A tyrosine stood midway along a strand of the bacterial alkaline-shock protein, its aromatic ring flanked in sequence by two valines. That strand, with a nearby helix and several loops, formed the site considered here for a nanobody (VHH) binder.

The target sequence was: MQRVKSVGRPRRSGQVSITEQVIASIAGIAALEIEGVAGLWGNVADRLKALLGDERRGVLARLSEDSVRLTLHVAIQYGHPIRQVARRLQMRVKEEVETMTGLRVSGVDVYVQDLMLPGEREHE

The starting nanobody was: EVQLVESGGGLVQPGGSLRLSCAASGFTFSEYLMSWVRQAPGKGLEWVATINRDGNLKDYVDSVKGRFTISRDNAKKSLYLQMNSLRAEDTAVYYCAKQILIPDDDDFDYRGQGTLVTVSS

Modelled complex:
Amino acid sequence: MQRVKSVGRPRRSGQVSITEQVIASIAGIAALEIEGVAGLWGNVADRLKALLGDERRGVLARLSEDSVRLTLHVAIQYGHPIRQVARRLQMRVKEEVETMTGLRVSGVDVYVQDLMLPGEREHE
Amino acid sequence: EVQLVESGGGLVQPGGSLRLSCAASGFTFSEYLMSWVRQAPGKGLEWVATINRDGNLKDYVDSVKGRFTISRDNAKKSLYLQMNSLRAEDTAVYYCAKQILIPDDDDFDYRGQGTLVTVSS
């Protein structure tokens, strides 16, 4: 179920309604730009949901009143320093989501689900 | 409900070997990447090694490459770390970890109580 959050607390002239799915898409695009991220992914059930149009792209956005928390499931390209890639991913995703949505990102949790050989694409 | 039980630690002289084991339960072991992490006295957690679900890709922190080998047996739901050519700086509590979770607060998730490895002359 998608949840729409109203950004009505700022002193701005209007409110913006943003779905968790839109936030997840922004985060996913940002994550795939990071060198060493081989892909976003979930289990087999997530792939079936994508075929049926109920897509989970390895990103979960959880809205609260003032903020969003993001959870990413990624595969890391073999040979890259896993923790450094994850830290860069956390920083980039936080920056992009905050910039594009105006919401505060309270955290970005990264689950490394697999390691993949260079040039191997499992979920893209 | 995830349970990870590490074993195989002990006192060993420099240059010696130990084999650590981790018994896993409460999840489908074969579907998850597994890691070893360690905590030296007075220091934070350090990632040591990671093995993918199939066991064909392995990665290590530079300080242990060529000395440590991570392996898994999915049928026995077990993770292993063969540690050879041990050095004093390898002294630490070693933890088995499900996945690599890197929360924004720099903590590891889903680990057991650990097993102590002491390397001393």
């Amino acid at each position: 179920m998608q949840r729409v959050k109203s950004v009505g607390r700022p002193r701005r002239s209007g409110q913006v309604s943003i779905t968790e799915q839109v936030i997840a898409s922004i985060a996913g695009i940002a994550a795939l730009e990071i060198e060493g991220v081989a892909g976003l992914w979930g289990n087999v059930a997530d792939r079936l949901k994508a075929l049926l149009g109920d897509e989970r792209r390895g990103v979960l956005a959880r809205l609260s009143e003032d903020s969003v928390r993001l959870t990413l499931h990624v595969a890391i390209q073999y040979g890259h320093p896993i923790r450094q890639v994850a830290r860069r991913l956390q920083m980039r995703v936080k920056e992009e989501v905050e910039t594009m949505t105006g919401l505060r990102v309270s955290g970005v949790d990264v689950y490394v689900q697999d390691l993949m050989l260079p040039g191997e694409r499992e979920h893209e | 409900e995830v349970q990870l039980v590490e074993s195989g630690g002990g006192l060993v002289q420099p240059g010696g070997s130990l084999r650590l084991s981790c018994a896993a339960s409460g999840f489908t072991f074969s579907e998850y990447l597994m890691s070893w992490v360690r905590q030296a006295p007075g220091k934070g957690l350090e990632w040591v090694a990671t093995i993918n679900r199939d066991g064909n890709l392995k990665d290590y922190v530079d300080s242990v490459k060529g000395r440590f080998t991570i392996s898994r047996d999915n049928a026995k739901k077990s993770l292993y770390l063969q540690m050879n050519s041990l050095r004093a700086e390898d002294t630490a509590v070693y933890y088995c970890a499900k996945q690599i979770l890197i929360p924004d607060d720099d903590d590891f998730d889903y680990r057991g109580q650990g097993t102590l490895v002491t390397v001393s002359s």

Every structure and outcome here reflects a computer prediction of the interface, not a laboratory measurement. Residues were numbered sequentially along each chain, without an antibody numbering scheme. Each mutant was built from and compared with the template, meaning the best design up to that point.

The first mutant, I102R, replaced an isoleucine in the binder's CDR3 with arginine. The starting design could not be placed reliably on the target, so I102 had no assignable partners. With I102R, predicted binding came out weaker than for the template. Its placement was also uncertain, leaving no contacts to explain the decline.

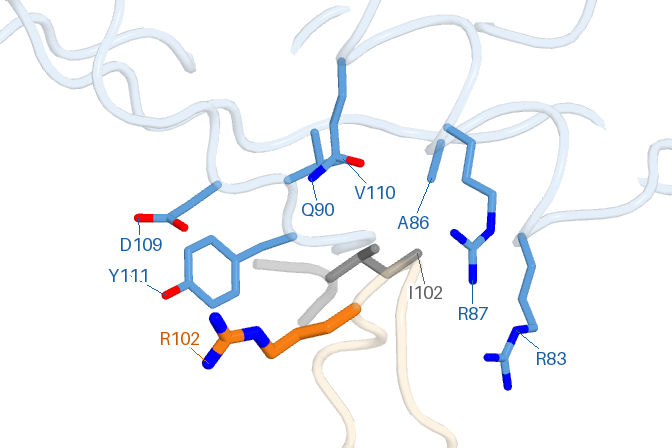
I102R near target R83, A86, Q90 and V110, with the old side chain gray, the new one orange and target residues blue. In every panel, a dashed line is a polar contact in that particular model; only those that persist from model to model count as bonds in the text.

Q99I exchanged a polar CDR3 glutamine, likewise without known partners, for a branched hydrophobic residue. The change seemed to do nothing for predicted binding. The nanobody still had no dependable pose, and the starting design remained the template.

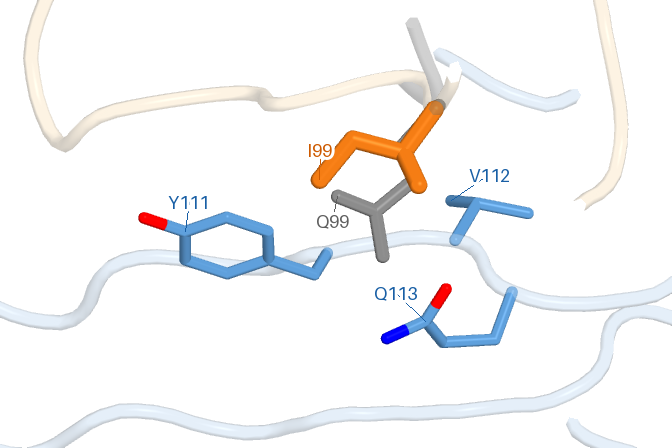
Q99I beside target Y111, V112 and Q113.

Q99G removed the side chain of the same glutamine altogether. It yielded a binder predicted to grip the target more firmly, and this became the template. A definite pose emerged, with G99 just grazing target V112 and Q113. Since glycine offered so little contact, it probably helped by making room, or by letting CDR3 bend into a shape that fitted the target strand.

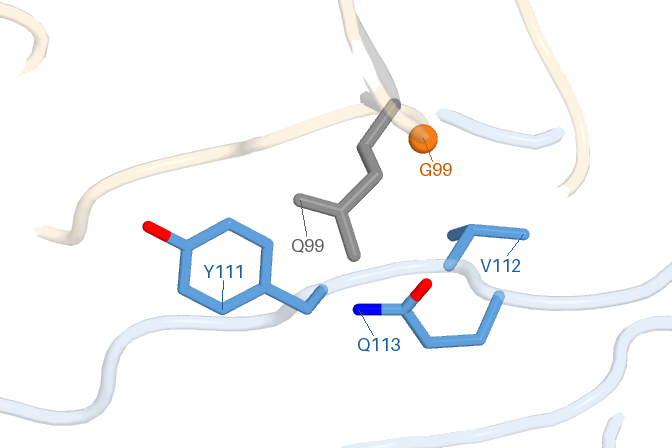
Q99G beside target Y111, V112 and Q113.

In CDR2, R53L put leucine in place of an arginine that formed a salt bridge with target D114. With R53L, computed binding came out weaker than for the template, and the pose became uncertain. Leucine cannot pair with a carboxylate, so the missing charge was a likely cause.

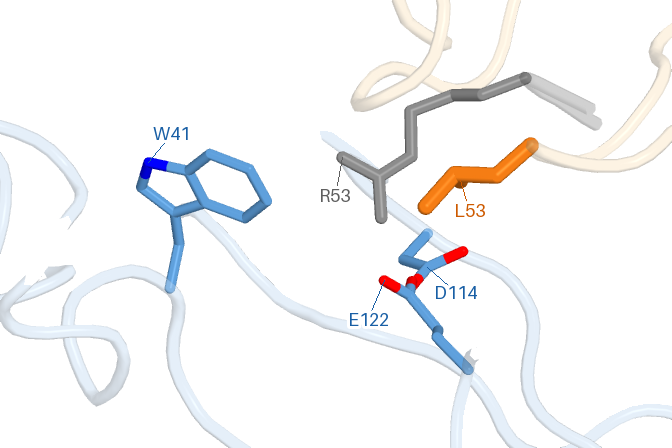
R53L with target W41, D114 and E122.

R53H substituted histidine for that same partner of target D114. The change seemed to hurt predicted binding, and no reliable pose remained. Histidine is polar but shorter than arginine and mostly uncharged, so both substitutions suggested that this template relied on a long, positive side chain here.

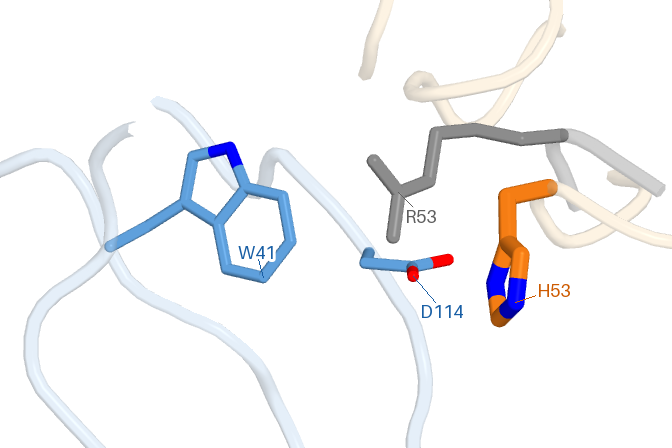
R53H with target W41 and D114.

K58W altered a CDR2 lysine whose backbone was hydrogen-bonded to target Y78. It yielded a binder expected to hold on about as firmly as the template, and it was not carried forward. W58 made the same bond. A contact made through the main chain can survive a very different side chain, which probably explained the tolerance.

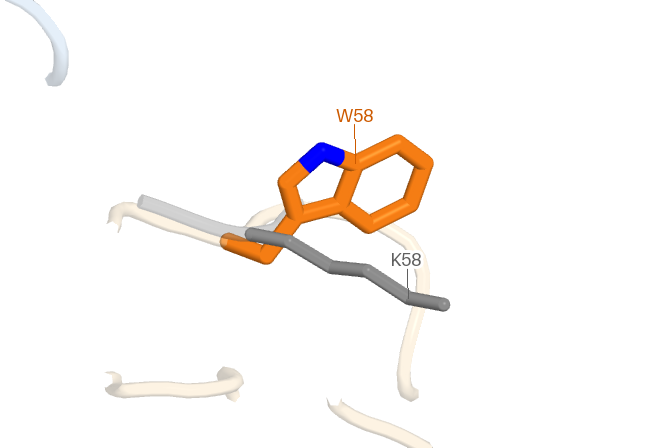
K58W, with no target residue close enough to be drawn.

G99N gave a small amide side chain to the CDR3 glycine that brushed target V112 and Q113. With G99N, modelled binding came out weaker than for the template. The pose was again unresolved, as with glutamine and isoleucine, suggesting that even a modest side chain interfered with the loop's fit.

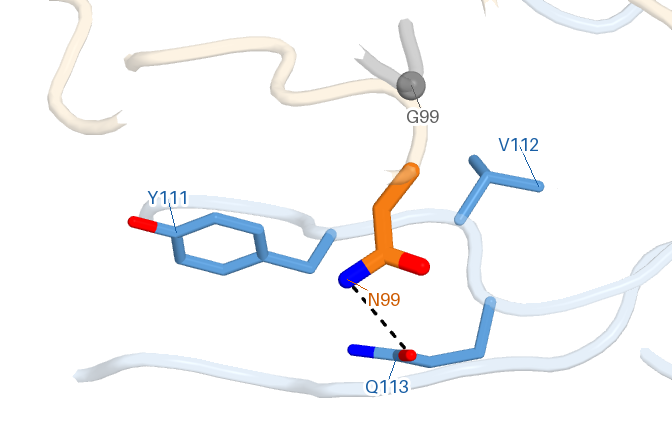
G99N beside target Y111, V112 and Q113.

L57N changed a CDR2 leucine that rested against target L115, M116 and L117. The substitution seemed to hurt predicted binding badly, and the nanobody could no longer be placed with confidence. Asparagine is close to leucine in size, so the likely problem was a polar amide facing three hydrophobic residues, whose side chains could not repay the cost of shedding its water.

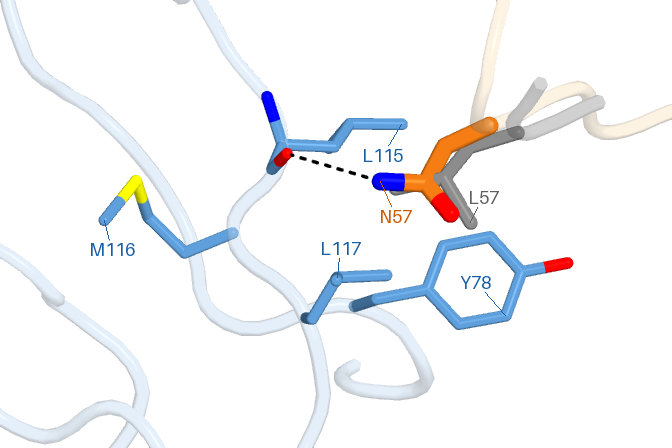
L57N with target Y78, L115, M116 and L117.

P103S replaced a CDR3 proline whose backbone accepted a hydrogen bond from target R87. It yielded a binder with a firmer predicted grip, and the template now carried Q99G/P103S. S103 hydrogen-bonded to target D109 instead, while the binder's neighboring D104 lost its contacts with target G107, V108 and D109. The serine hydroxyl, or a backbone freed from the proline ring, may have outweighed those losses.

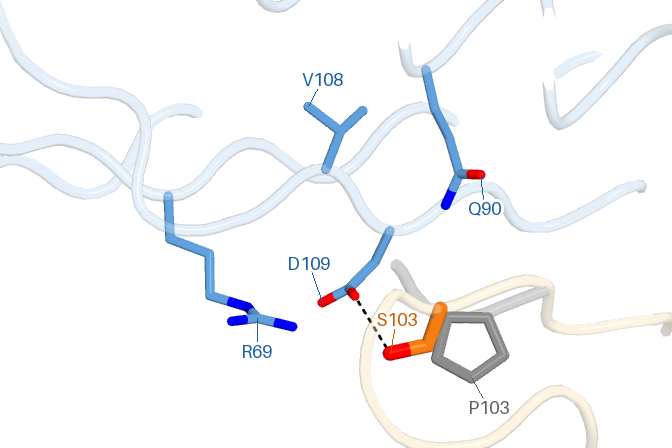
P103S with target R69, Q90, V108 and D109.

In CDR1, L33V shortened a leucine that lay against target Q113, D114 and L115 and shared a main-chain hydrogen bond with Q113. With L33V, predicted binding came out far weaker than for the template. V33 still touched Q113 and D114 but lost L115 and the hydrogen bond, and binder R53 no longer leaned on target D114. Leucine's extra reach apparently helped seat this part of the nanobody.

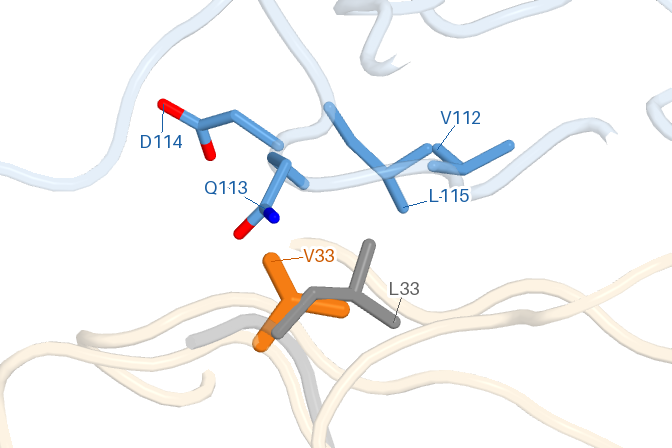
L33V with target V112, Q113, D114 and L115.

L101I swapped the CDR3 leucine lying against target Y111 for its isomer. The change seemed to hurt computed binding. I101 still met Y111, so the contacts alone did not explain the result. Branching closer to the backbone may have fitted the ring less comfortably.

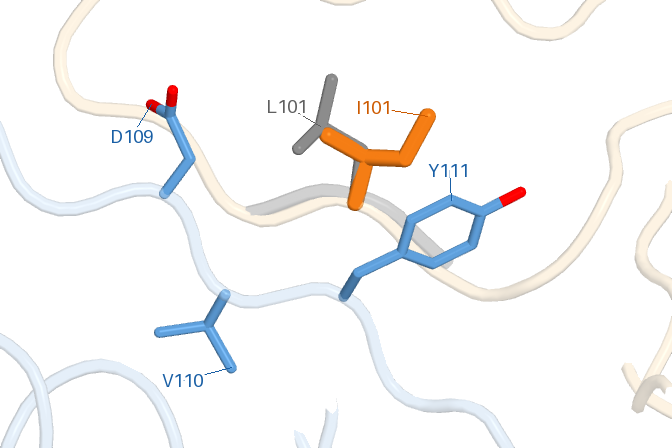
L101I beside target D109, V110 and Y111.

D107E lengthened an acidic CDR3 residue that had no lasting contact with the target. It yielded a binder predicted to grip about as firmly as the template, so aspartate stayed. E107 found no steady partner either, which fitted the neutral outcome. A hydrogen bond appeared between the backbone of binder K98 and target Y111, without evident benefit.

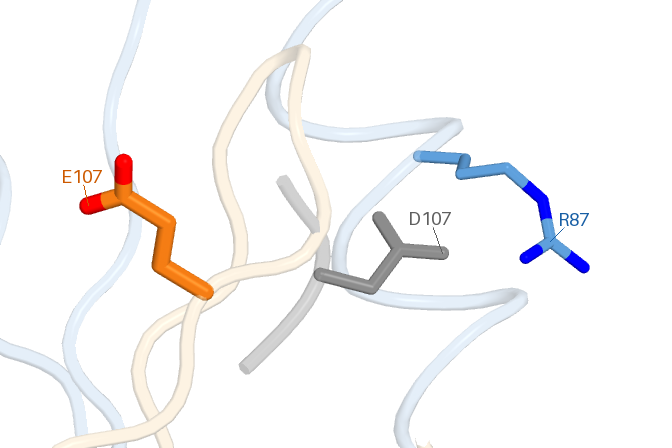
D107E near target R87.

G99F placed an aromatic ring on the glycine, which in this template only skimmed target V112. With G99F, modelled binding came out far weaker. F99 pressed against target Y111 and Q113, while binder R53 lost its packing against target D114. New contacts need not mean a better fit: the ring plausibly gained them by nudging the surrounding loops out of position.

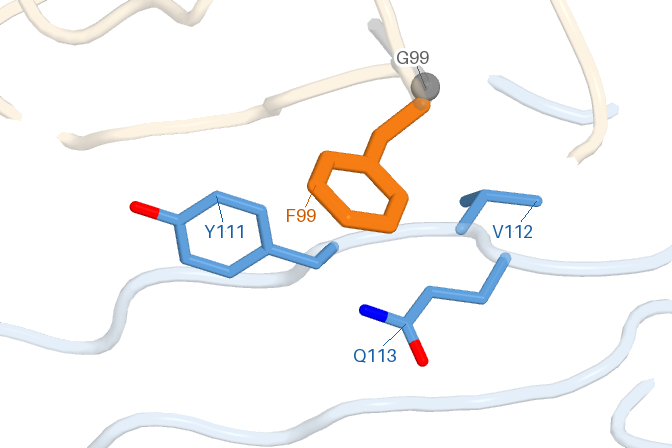
G99F beside target Y111, V112 and Q113.

The double mutant G99V/D105W changed both the glycine next to target V112 and a CDR3 aspartate that formed a salt bridge with target R69. The pair seemed to hurt predicted binding severely, leaving no trustworthy pose. Crowding at position 99 and loss of the charge pair were both plausible causes, but their shares could not be separated.

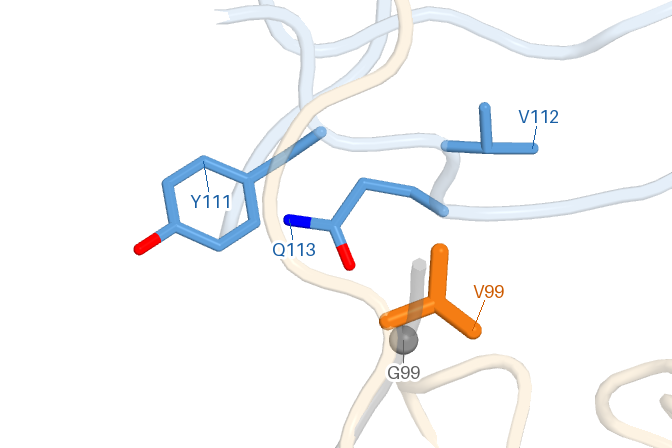
G99V, laid onto the template's pose, beside target Y111, V112 and Q113.

G99E/S103I altered that glycine, lightly touching target V112, along with the serine bonded to target D109. It yielded a binder expected to grip less firmly than the template. E99 lay against target Y111 and hydrogen-bonded to Q113, while I103 touched target D109 without the serine's bond. Either a cramped glutamate or a hydrophobic group beside a carboxylate could have been responsible.

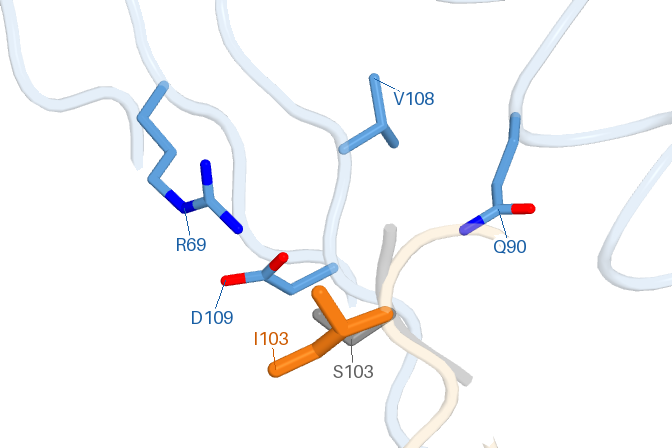
S103I with target R69, Q90, V108 and D109.

L101I/D105E made two conservative substitutions, at the leucine on target Y111 and the aspartate paired with target R69. With both, predicted binding came out weaker than for the template. I101 kept its contact, but E105 held no steady partner despite its unchanged charge, suggesting that the salt bridge depended on side-chain length. Because L101I had been unfavorable alone, the cost of D105E remained unclear.

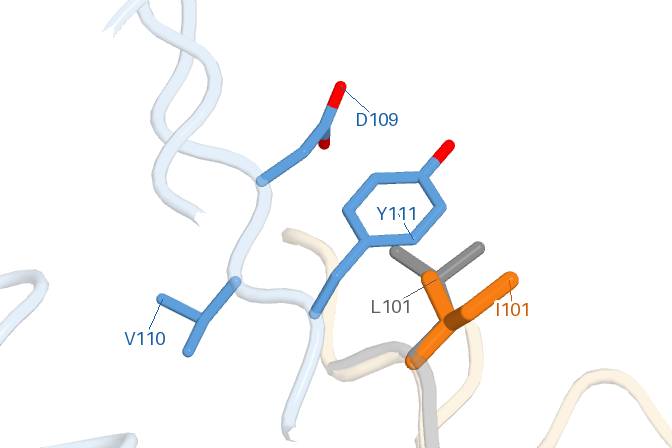
L101I beside target D109, V110 and Y111.

L57V/S103I replaced the leucine nestled among target Y78, L115, M116 and L117, together with the serine bonded to target D109. The combination seemed to hurt computed binding greatly. V57 kept three partners but lost M116, and I103 again traded a hydrogen bond for simple contact. New packing of binder Y32 on target Y111 and binder D59 on target Y78 did not compensate. Both substitutions may have contributed, though neither was tested alone.

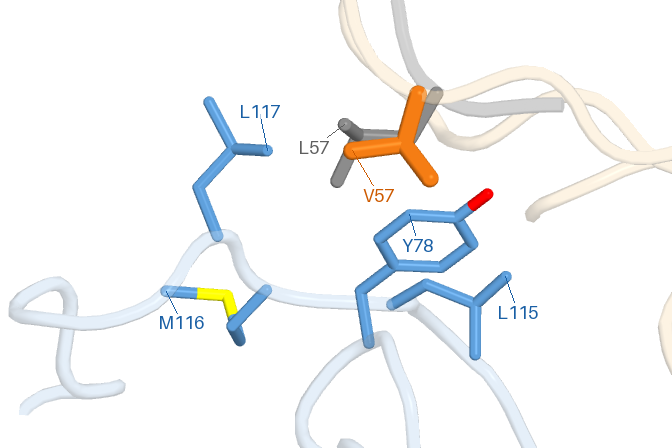
L57V with target Y78, L115, M116 and L117.

E31D/I100L shortened a CDR1 glutamate that touched target V44 and reshaped a CDR3 isoleucine that touched target I82 and V112, sharing a main-chain hydrogen bond with the latter. It yielded a binder predicted to grip more firmly than the template, and both substitutions were kept. D31 had no steady contact, and L100 retained the packing and bond with V112 but lost I82. Binder R53 also stopped packing against target D114. These losses did not explain the gain, and neither substitution could be credited alone.

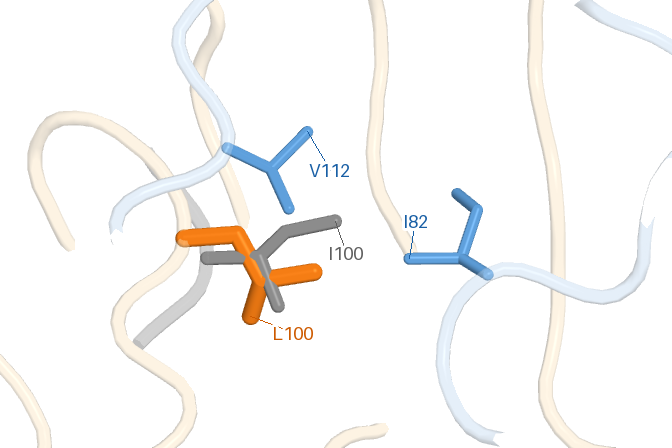
I100L with target I82 and V112.

The best design overall was therefore E31D/Q99G/I100L/P103S. Its predicted binding was far better than that of the starting nanobody, although the modelled interface was only moderately certain.

Its sequence was: EVQLVESGGGLVQPGGSLRLSCAASGFTFSDYLMSWVRQAPGKGLEWVATINRDGNLKDYVDSVKGRFTISRDNAKKSLYLQMNSLRAEDTAVYYCAKGLLISDDDDFDYRGQGTLVTVSS

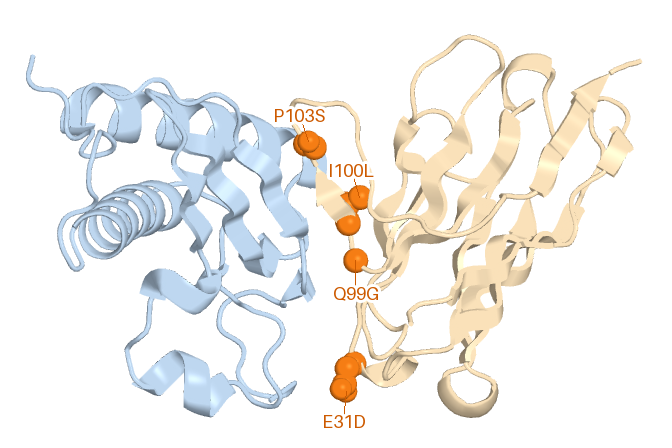
The whole final complex, with the target pale blue, the binder pale orange and the side chains that differ from the start as orange spheres.

Taken together, the predictions favored a binder that laid CDR3 along the target strand around Y111, with main-chain hydrogen bonds from L100 to target V112 and from I102 to target V110. Hydrophobic side chains accompanied this pairing: L101 lay on target Y111, where leucine did better than isoleucine, and I102 met R83 and A86 of the target helix. Just before this stretch, position 99 did best as glycine. Just after it, short polar residues suited the surface. S103 bonded to target D109, D104 to target Q90 and the backbone of V108, and D105 paired with target R69. The binder's own D109 added a hydrogen bond to target Y111.

Outside CDR3, the predictions favored leucines at positions 33 and 57, both reaching the target loop around L115. Binder Y32, W47 and D59 touched target N43, R83 and I82, respectively, but were never varied. Arginine was preferred at position 53 when tested, although it made no steady contact in the best design. Positions 58 and 107 each tolerated the one substitution tried.

The choices to avoid, as far as these predictions went, were a side chain at position 99, a polar residue at 57, a shorter one at 33 and arginine at 102. Mutants that gave up the polar contacts at 103 or 105 also fared worse, though always in company with another substitution.